User: The target is a putative quinol monooxygenase from an unclassified Mucilaginibacter: MEPLVLLIKFTANAGNKKEFKRLLMELFEAISKEPTFVNAILHEGVQQPDEILVYETWNETLENFLKVQMVKPYRALYEKALTALNVTRELSVYTPFASWVAEVPNRKLL

The starting binder is a nanobody: QVQLQESGGGLVQPGGSLRLSCAASGTTLSSDFPGWYRQAPGKERELVASIFGSVLIVYAESVEGRFTISRDNVKNTLYLQMNSLKPEDTAMYYCRDFQAPSWGQGTQVTVSS

In silico complex, binder last:
């Protein structure tokens, strides 16, 4: 099964961005415990300061993601926050076809 | 400002058909990830069908082969053609936008003999 990659671009004005980032980090604490979750990287826009980009990878089909993951009860607060904080999002879906990871010396635990 | 208006629900006998419509304003459905969801009394809301562009269409297993989702980009309207309806399909049906996420008010579908 090919991994599922989601790119989600959020637009949040400066007045709401800090609260939205906090809620988004709480969401990913819960998400990171899902058996099919692989990784996620949350980014702030450098040239577009109102943008937050999430890159996330799942070992799961798009169908099952929509049926199972998108309806998890712990997502409810995050979904309400999008409306309450006037945050919009755009989804792009990808399948990876190659990856490189630099070899990094063994690091001490943080 | 996103508004979603569902219509087309009603009472129908088992084996019958209904066509649901969701008219959207404040968003462009062709660049969104809209879907139909349903909720029966005492149950959780569940995905029925979702469409993304012309290439990604997802159906719940319980409706596959019986329901067809489609979109009219000129009218900015999402449809659900429901054939071979069963009592188990009885639920409130909701249209949902992904980008600014919104739910419509819902339209009731009741399948009873």
């Amino acid at each position: 099964m090919e991994p599922l990659v989601l790119l989600i671009k959020f637009t949040a004005n400066a007045g709401n961005k800090k609260e939205f980032k906090r809620l988004l980090m709480e969401l990913f604490e819960a998400i990171s415990k899902e058996p099919t979750f692989v990784n996620a990287i949350l980014h702030e826009g450098v040239q577009q300061p109102d943008e937050i980009l999430v890159y996330e990878t799942w070992n799961e089909t798009l169908e099952n993601f929509l049926k199972v993951q998108m309806v998890k009860p712990y997502r409810a607060l995050y979904e309400k926050a999008l409306t309450a904080l006037n945050v919009t999002r755009e989804l792009s879906v990808y399948t990876p076809f190659a990856s490189w990871v630099a070899e990094v010396p063994n690091r001490k635990l943080l | 400002q996103v508004q979603l208006q569902e219509s087309g629900g009603g009472l129908v006998q088992p084996g019958g058909s209904l066509r649901l419509s969701c008219a959207a304003s404040g968003t462009t459905l062709s660049s969104d990830f809209p879907g139909w969801y349903r909720q029966a009394p005492g149950k959780e809301r569940e995905l029925v069908a979702s469409i993304f562009g012309s290439v990604l269409i997802v159906y719940a297993e319980s409706v596959e082969g019986r329901f067809t989702i489609s979109r009219d980009n000129v009218k900015n309207t999402l449809y659900l053609q429901m054939n071979s309806l069963k009592p188990e399909d009885t639920a409130m049906y909701y249209c949902r936008d992904f980008q600014a996420p919104s739910w419509g008010q819902g339209t009731q579908v009741t399948v009873s003999s």

Where do they meet?

Expert: The site spans target helices and strands. With each chain numbered sequentially, binder Phe33, Leu47 and Val58 gather around the target's helical Leu66. The binder's CDR3 loop reaches target Met70, Glu79 and Leu82 in helices, and Arg89 and Leu91 on a strand. All structures and binding outcomes here are computed rather than measured. Each design is compared with its parent, the best design so far.

User: Would you expect p.Tyr59Arg, in CDR2, to help this binder engage the target?

Expert: No, predicted engagement seems unaffected. Tyrosine only grazes target Glu63 and Lys67, and arginine finds no lasting partner. The binder shifts, bringing its Phe33 against target Val93 and its Tyr37 to target Val71 and the Leu66 backbone, without net benefit. The parent stays.

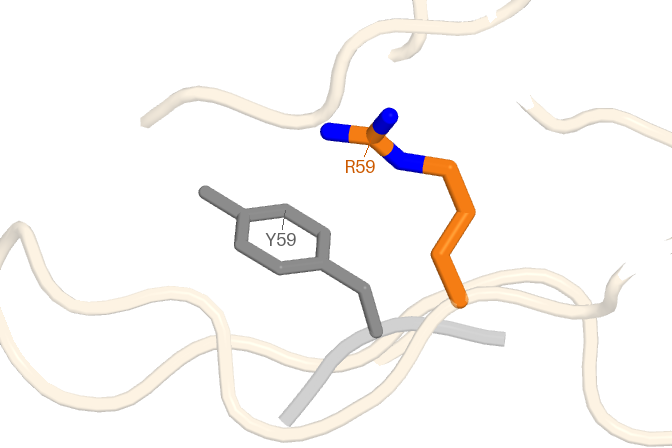
In p.Tyr59Arg, the old side chain is gray and the new one orange, with no target residue (blue in close-ups) near enough to draw. The close-ups each come from a single predicted structure, whose polar contacts are dashed; only those that persist from model to model count as bonds in the text.

User: Does p.Phe98Arg, in CDR3, reduce the binder's affinity?

Expert: No, predicted affinity seems steady. Phenylalanine lies against target Met70, Arg89 and Leu91. In a shifted pose, arginine gives up Leu91 and a backbone hydrogen bond to Arg89, whose positive charge stays close. It forms a salt bridge with target Glu79 while binder Arg96 loses its own, so gains and losses may cancel. The replacement is not kept.

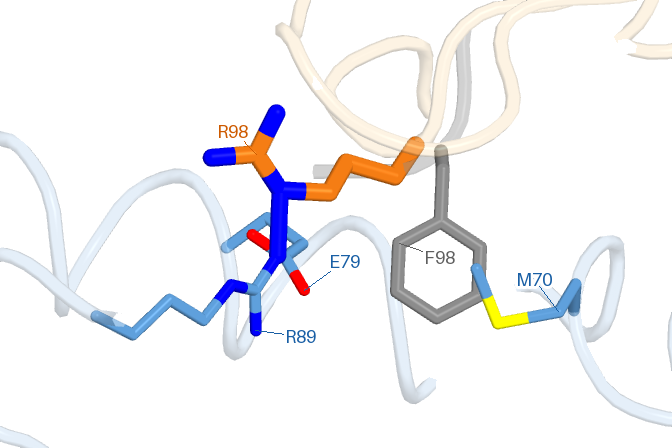
The p.Phe98Arg replacement appears with target Met70, Glu79 and Arg89, the old binder overlaid on the new pose.

User: Does binding survive p.Val58Ser, in CDR2, intact?

Expert: No, it is predicted to weaken, so valine stays. Valine rests on target Glu63 and Leu66, and small, polar serine probably covers that helix surface poorly. This is an inference, since the variant cannot be placed reliably.

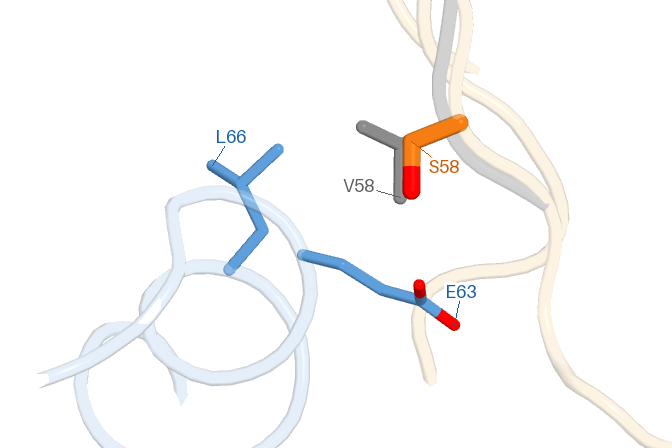
The p.Val58Ser variant is overlaid on the parent's pose beside target Glu63 and Leu66.

User: Does p.Arg96Glu, in CDR3, hurt binding?

Expert: No, modelled binding is essentially unchanged. A salt bridge with target Glu79 gives way to two neighbouring negative charges, but the position no longer repels target Arg89, and binder Phe52 gains contact with target Leu66. Between opposite charges, either sign may be a compromise. The parent keeps arginine.

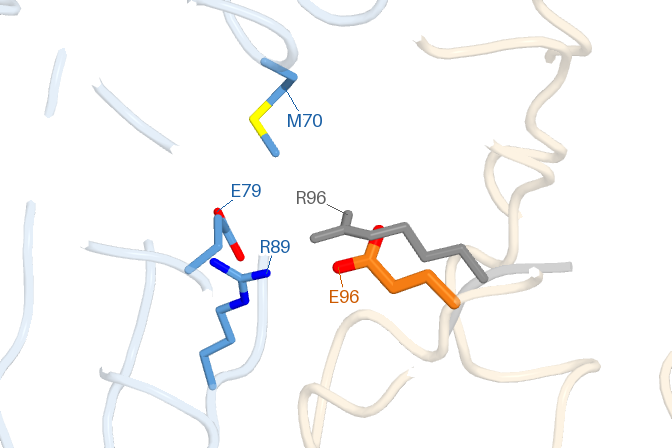
The p.Arg96Glu replacement is shown with target Met70, Glu79 and Arg89.

User: Would you expect p.Leu56Met in CDR2, with p.Arg96Asp and p.Pro101Lys in CDR3, to help?

Expert: No, they are expected to hinder engagement and are dropped. In the parent, these positions meet target Leu62, Glu79 and Leu82, respectively. The variant has no dependable pose, and the three effects cannot be separated.

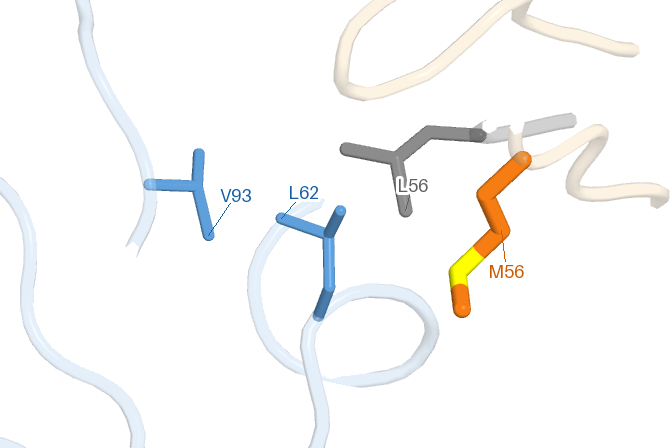
The p.Leu56Met replacement is overlaid on the parent's pose near target Leu62 and Val93.

User: Does p.Pro101Ser reduce affinity?

Expert: No, predicted affinity increases. Serine retains proline's contact with target Leu82 and adds a hydrogen bond to target Glu79, plausibly because a small hydroxyl suits that carboxylate. Backbone hydrogen bonds also appear from binder Tyr59 to target Lys67 and from binder Ala100 to target Thr83. This design becomes the parent.

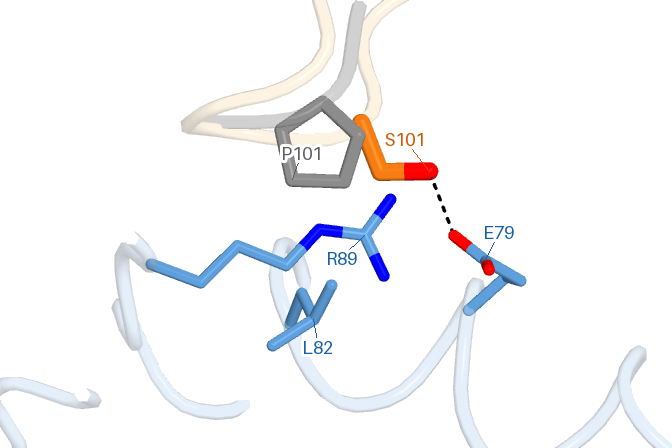
The p.Pro101Ser replacement is shown with target Glu79, Leu82 and Arg89.

User: Does binding survive p.Gln99Trp, in CDR3, intact?

Expert: No, predicted binding weakens sharply, and the parent stands. Glutamine lies against target Arg89, and their backbones share a hydrogen bond. The bulky indole may not fit while that pairing holds, although no trustworthy pose is available to show it.

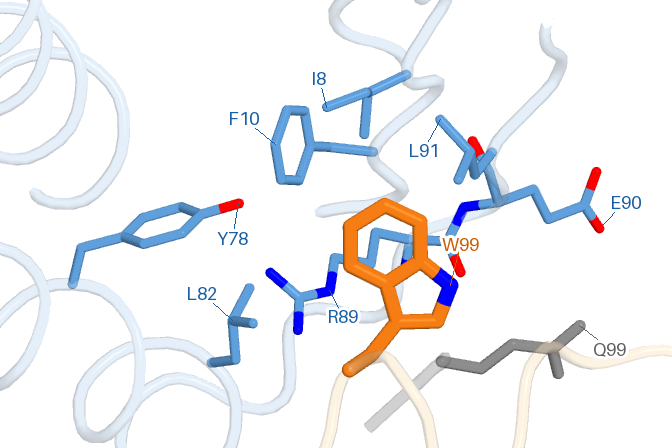
The p.Gln99Trp variant is overlaid on the parent's pose among target Ile8, Phe10, Tyr78, Leu82, Arg89, Glu90 and Leu91.

User: Does p.Phe98Trp hurt binding?

Expert: No, computed binding is essentially unchanged. Tryptophan preserves phenylalanine's contacts and also reaches target Ile8 and Glu90. Binder Phe33 picks up target Met70 and binder Leu56 picks up target Glu63, while binder Ala100 loses its bond to target Thr83. The broader contact brings no clear advantage, so the parent stays.

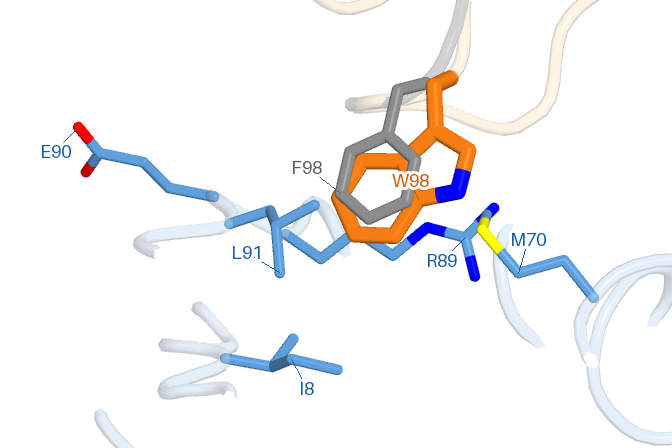
The p.Phe98Trp replacement is shown with target Ile8, Met70, Arg89, Glu90 and Leu91.

User: Would you expect p.Tyr59Glu, p.Phe98Asn and p.Ser101Arg to help?

Expert: No, they are predicted to hinder engagement severely, and none is kept. In the parent, Tyr59 has a backbone bond to target Lys67, Phe98 covers target Met70 and Leu91, and Ser101 bonds to target Glu79. Losing the ring or crowding serine's place could matter, but the variant's placement is uncertain and no cause is isolated.

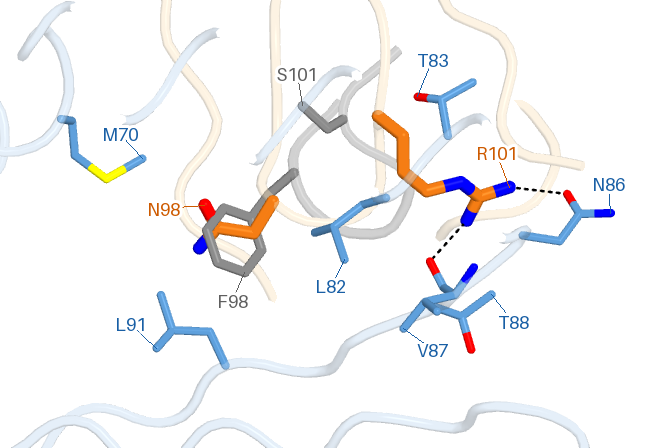
The p.Ser101Arg and p.Phe98Asn replacements appear with target Met70, Leu82, Thr83, Asn86, Val87, Thr88 and Leu91.

User: Does pairing p.Phe98Trp with p.Gln99Asn reduce affinity?

Expert: No, modelled affinity increases, and both enter the parent. Tryptophan again extends to target Ile8 and Glu90, while asparagine preserves glutamine's packing and backbone pairing with target Arg89. Since tryptophan alone makes little difference, the gain seems to need asparagine, by itself or in combination. The contacts do not reveal why the shorter amide helps.

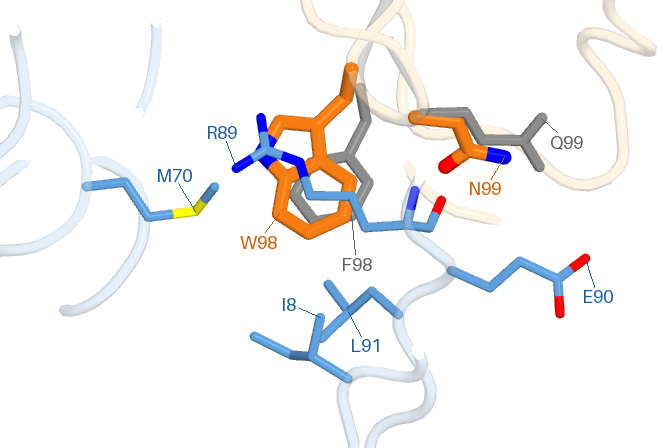
The p.Phe98Trp and p.Gln99Asn replacements appear with target Ile8, Met70, Arg89, Glu90 and Leu91.

User: Does binding survive p.Arg96Leu, p.Asn99Tyr and p.Ser101Thr intact?

Expert: No, it is predicted to weaken greatly, so the parent remains. Its three residues tie CDR3 to target Glu79, Leu82, Thr83 and Arg89. Removing a charge while adding a ring and a branched side chain may disrupt that network, but no credible pose shows how.

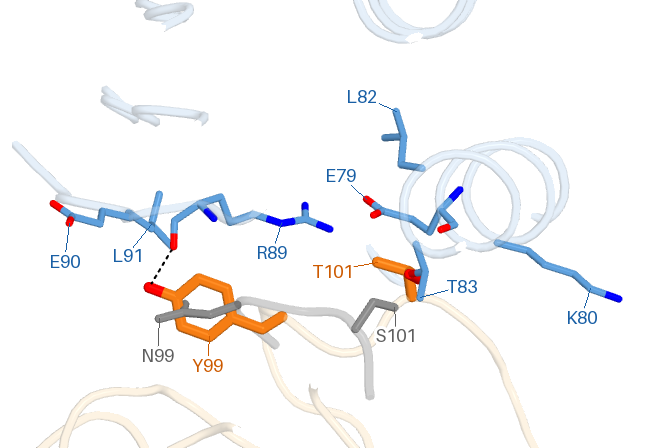
The p.Ser101Thr and p.Asn99Tyr replacements appear with target Glu79, Lys80, Leu82, Thr83, Arg89, Glu90 and Leu91.

User: Does p.Phe52Thr, in CDR2, hurt binding?

Expert: Yes, it badly hurts predicted binding. The parent's phenylalanine covers Leu91 and Val93 on the target strand. Threonine is probably too short and polar for this hydrophobic patch, though its own contacts cannot be established. Phenylalanine stays.

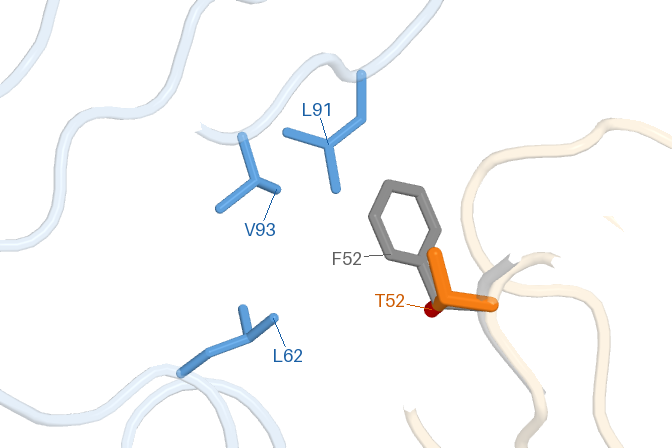
The p.Phe52Thr variant is overlaid on the parent's pose near target Leu62, Leu91 and Val93.

User: Would you expect p.Phe33Lys in CDR1, with p.Arg96Lys and p.Ser101Asn, to help?

Expert: No, they are expected to hinder engagement greatly and are discarded. The parent's Phe33 sits against target Leu66 and Leu91, while its Arg96 and Ser101 both engage target Glu79. A charge between those leucines could be costly, but with three changes and no reliable pose, that remains a guess.

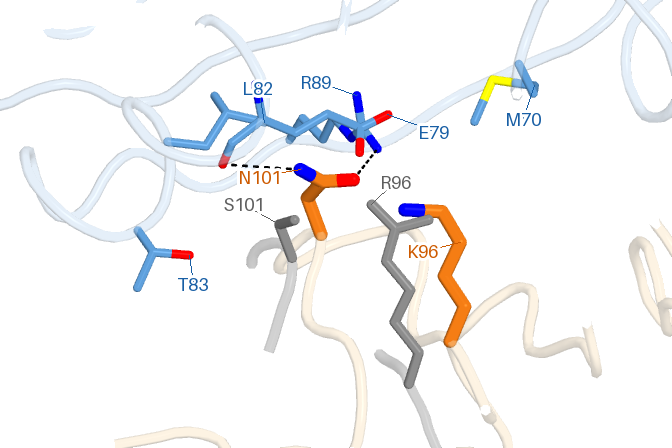
The p.Ser101Asn and p.Arg96Lys replacements appear with target Met70, Glu79, Leu82, Thr83 and Arg89.

User: Do p.Arg96Tyr and p.Asn99Thr reduce affinity?

Expert: Yes, computed affinity decreases. Tyrosine trades the salt bridge for hydrogen bonds to target Glu79 and Arg89. Threonine keeps the backbone pairing but leans on target Thr88 instead of Arg89, and binder Val58 loses contact with target Lys67. These changes do not clearly explain the decline, and neither replacement is kept.

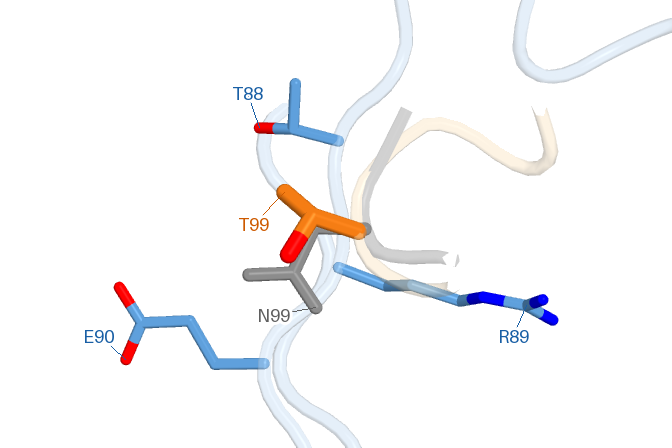
The p.Asn99Thr replacement is shown with target Thr88, Arg89 and Glu90.

User: Does binding survive p.Phe52Met, p.Leu56Trp and p.Asn99Pro intact?

Expert: No, modelled binding falls steeply, leaving the parent in place. Its Phe52 meets target Leu91 and Val93, its Leu56 meets target Leu62, and its Asn99 pairs with target Arg89. Proline restricts the backbone and lacks an amide hydrogen, so it could spoil that pairing. The pose is unresolved, however, and either other replacement may contribute.

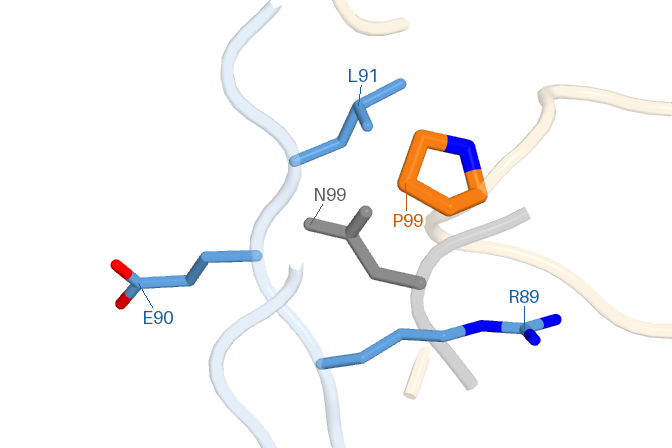
The p.Asn99Pro replacement is shown with target Arg89, Glu90 and Leu91.

User: Do p.Ser54Pro, p.Leu56Thr and p.Ile57Arg, all in CDR2, hurt binding?

Expert: No, they are predicted to help, and this design becomes the parent. Binder positions 54 and 57 have no persistent target contact before or after. At 56, leucine's packing against target Leu62 gives way to threonine's light brush with Leu62 and Leu66. The contacts do not explain the gain. Loop shape might, but no single replacement can be credited.

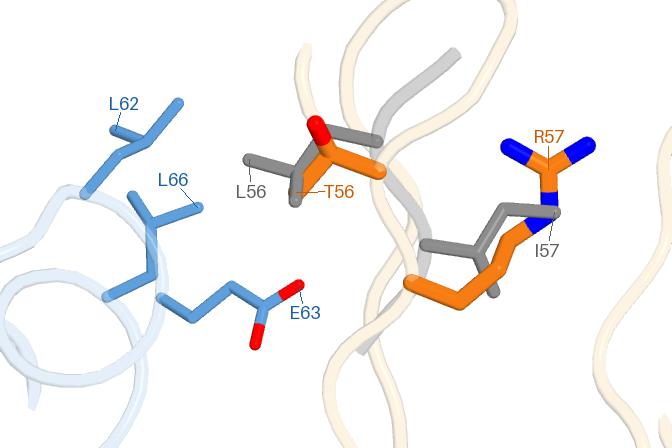
The p.Leu56Thr and p.Ile57Arg replacements appear with target Leu62, Glu63 and Leu66.

User: Which design is best overall?

Expert: The predictions favor this sequence: QVQLQESGGGLVQPGGSLRLSCAASGTTLSSDFPGWYRQAPGKERELVASIFGPVTRVYAESVEGRFTISRDNVKNTLYLQMNSLKPEDTAMYYCRDWNASSWGQGTQVTVSS

It carries p.Ser54Pro, p.Leu56Thr, p.Ile57Arg, p.Phe98Trp, p.Gln99Asn and p.Pro101Ser. Its predicted binding is far better than the starting design's, with moderate confidence in the modelled interface.

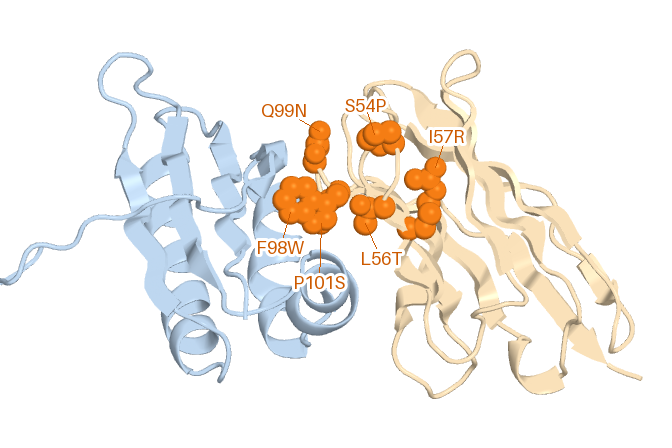
The whole final complex shows the target in pale blue and the binder in pale orange, with changed side chains as orange spheres.

User: What does this target want from a binder?

Expert: The predictions favor hydrophobic cover across its helix and strand: binder Phe52 on target Leu91 and Val93, and binder Val58 around target Leu66. Binder Phe33 on target Leu66 and Met70, and framework Leu47 on target Val71, extend that cover, though neither is tested alone. The CDR2 combination of Pro54, Thr56 and Arg57 is favored as a set.

In CDR3, they favor Trp98 over target Ile8, Met70 and Leu91, together with a compact Asn99 pairing with the target Arg89 backbone, and a small Ser101 bonding to target Glu79. Binder Arg96 also reaches that glutamate, although the starting design tolerates reversing its charge.

They argue against small polar residues at binder positions 52 and 58, and against tryptophan at 99. Tyrosine, threonine or proline at 99, and larger substitutes for Ser101, also warrant caution, though that evidence comes only from combined replacements.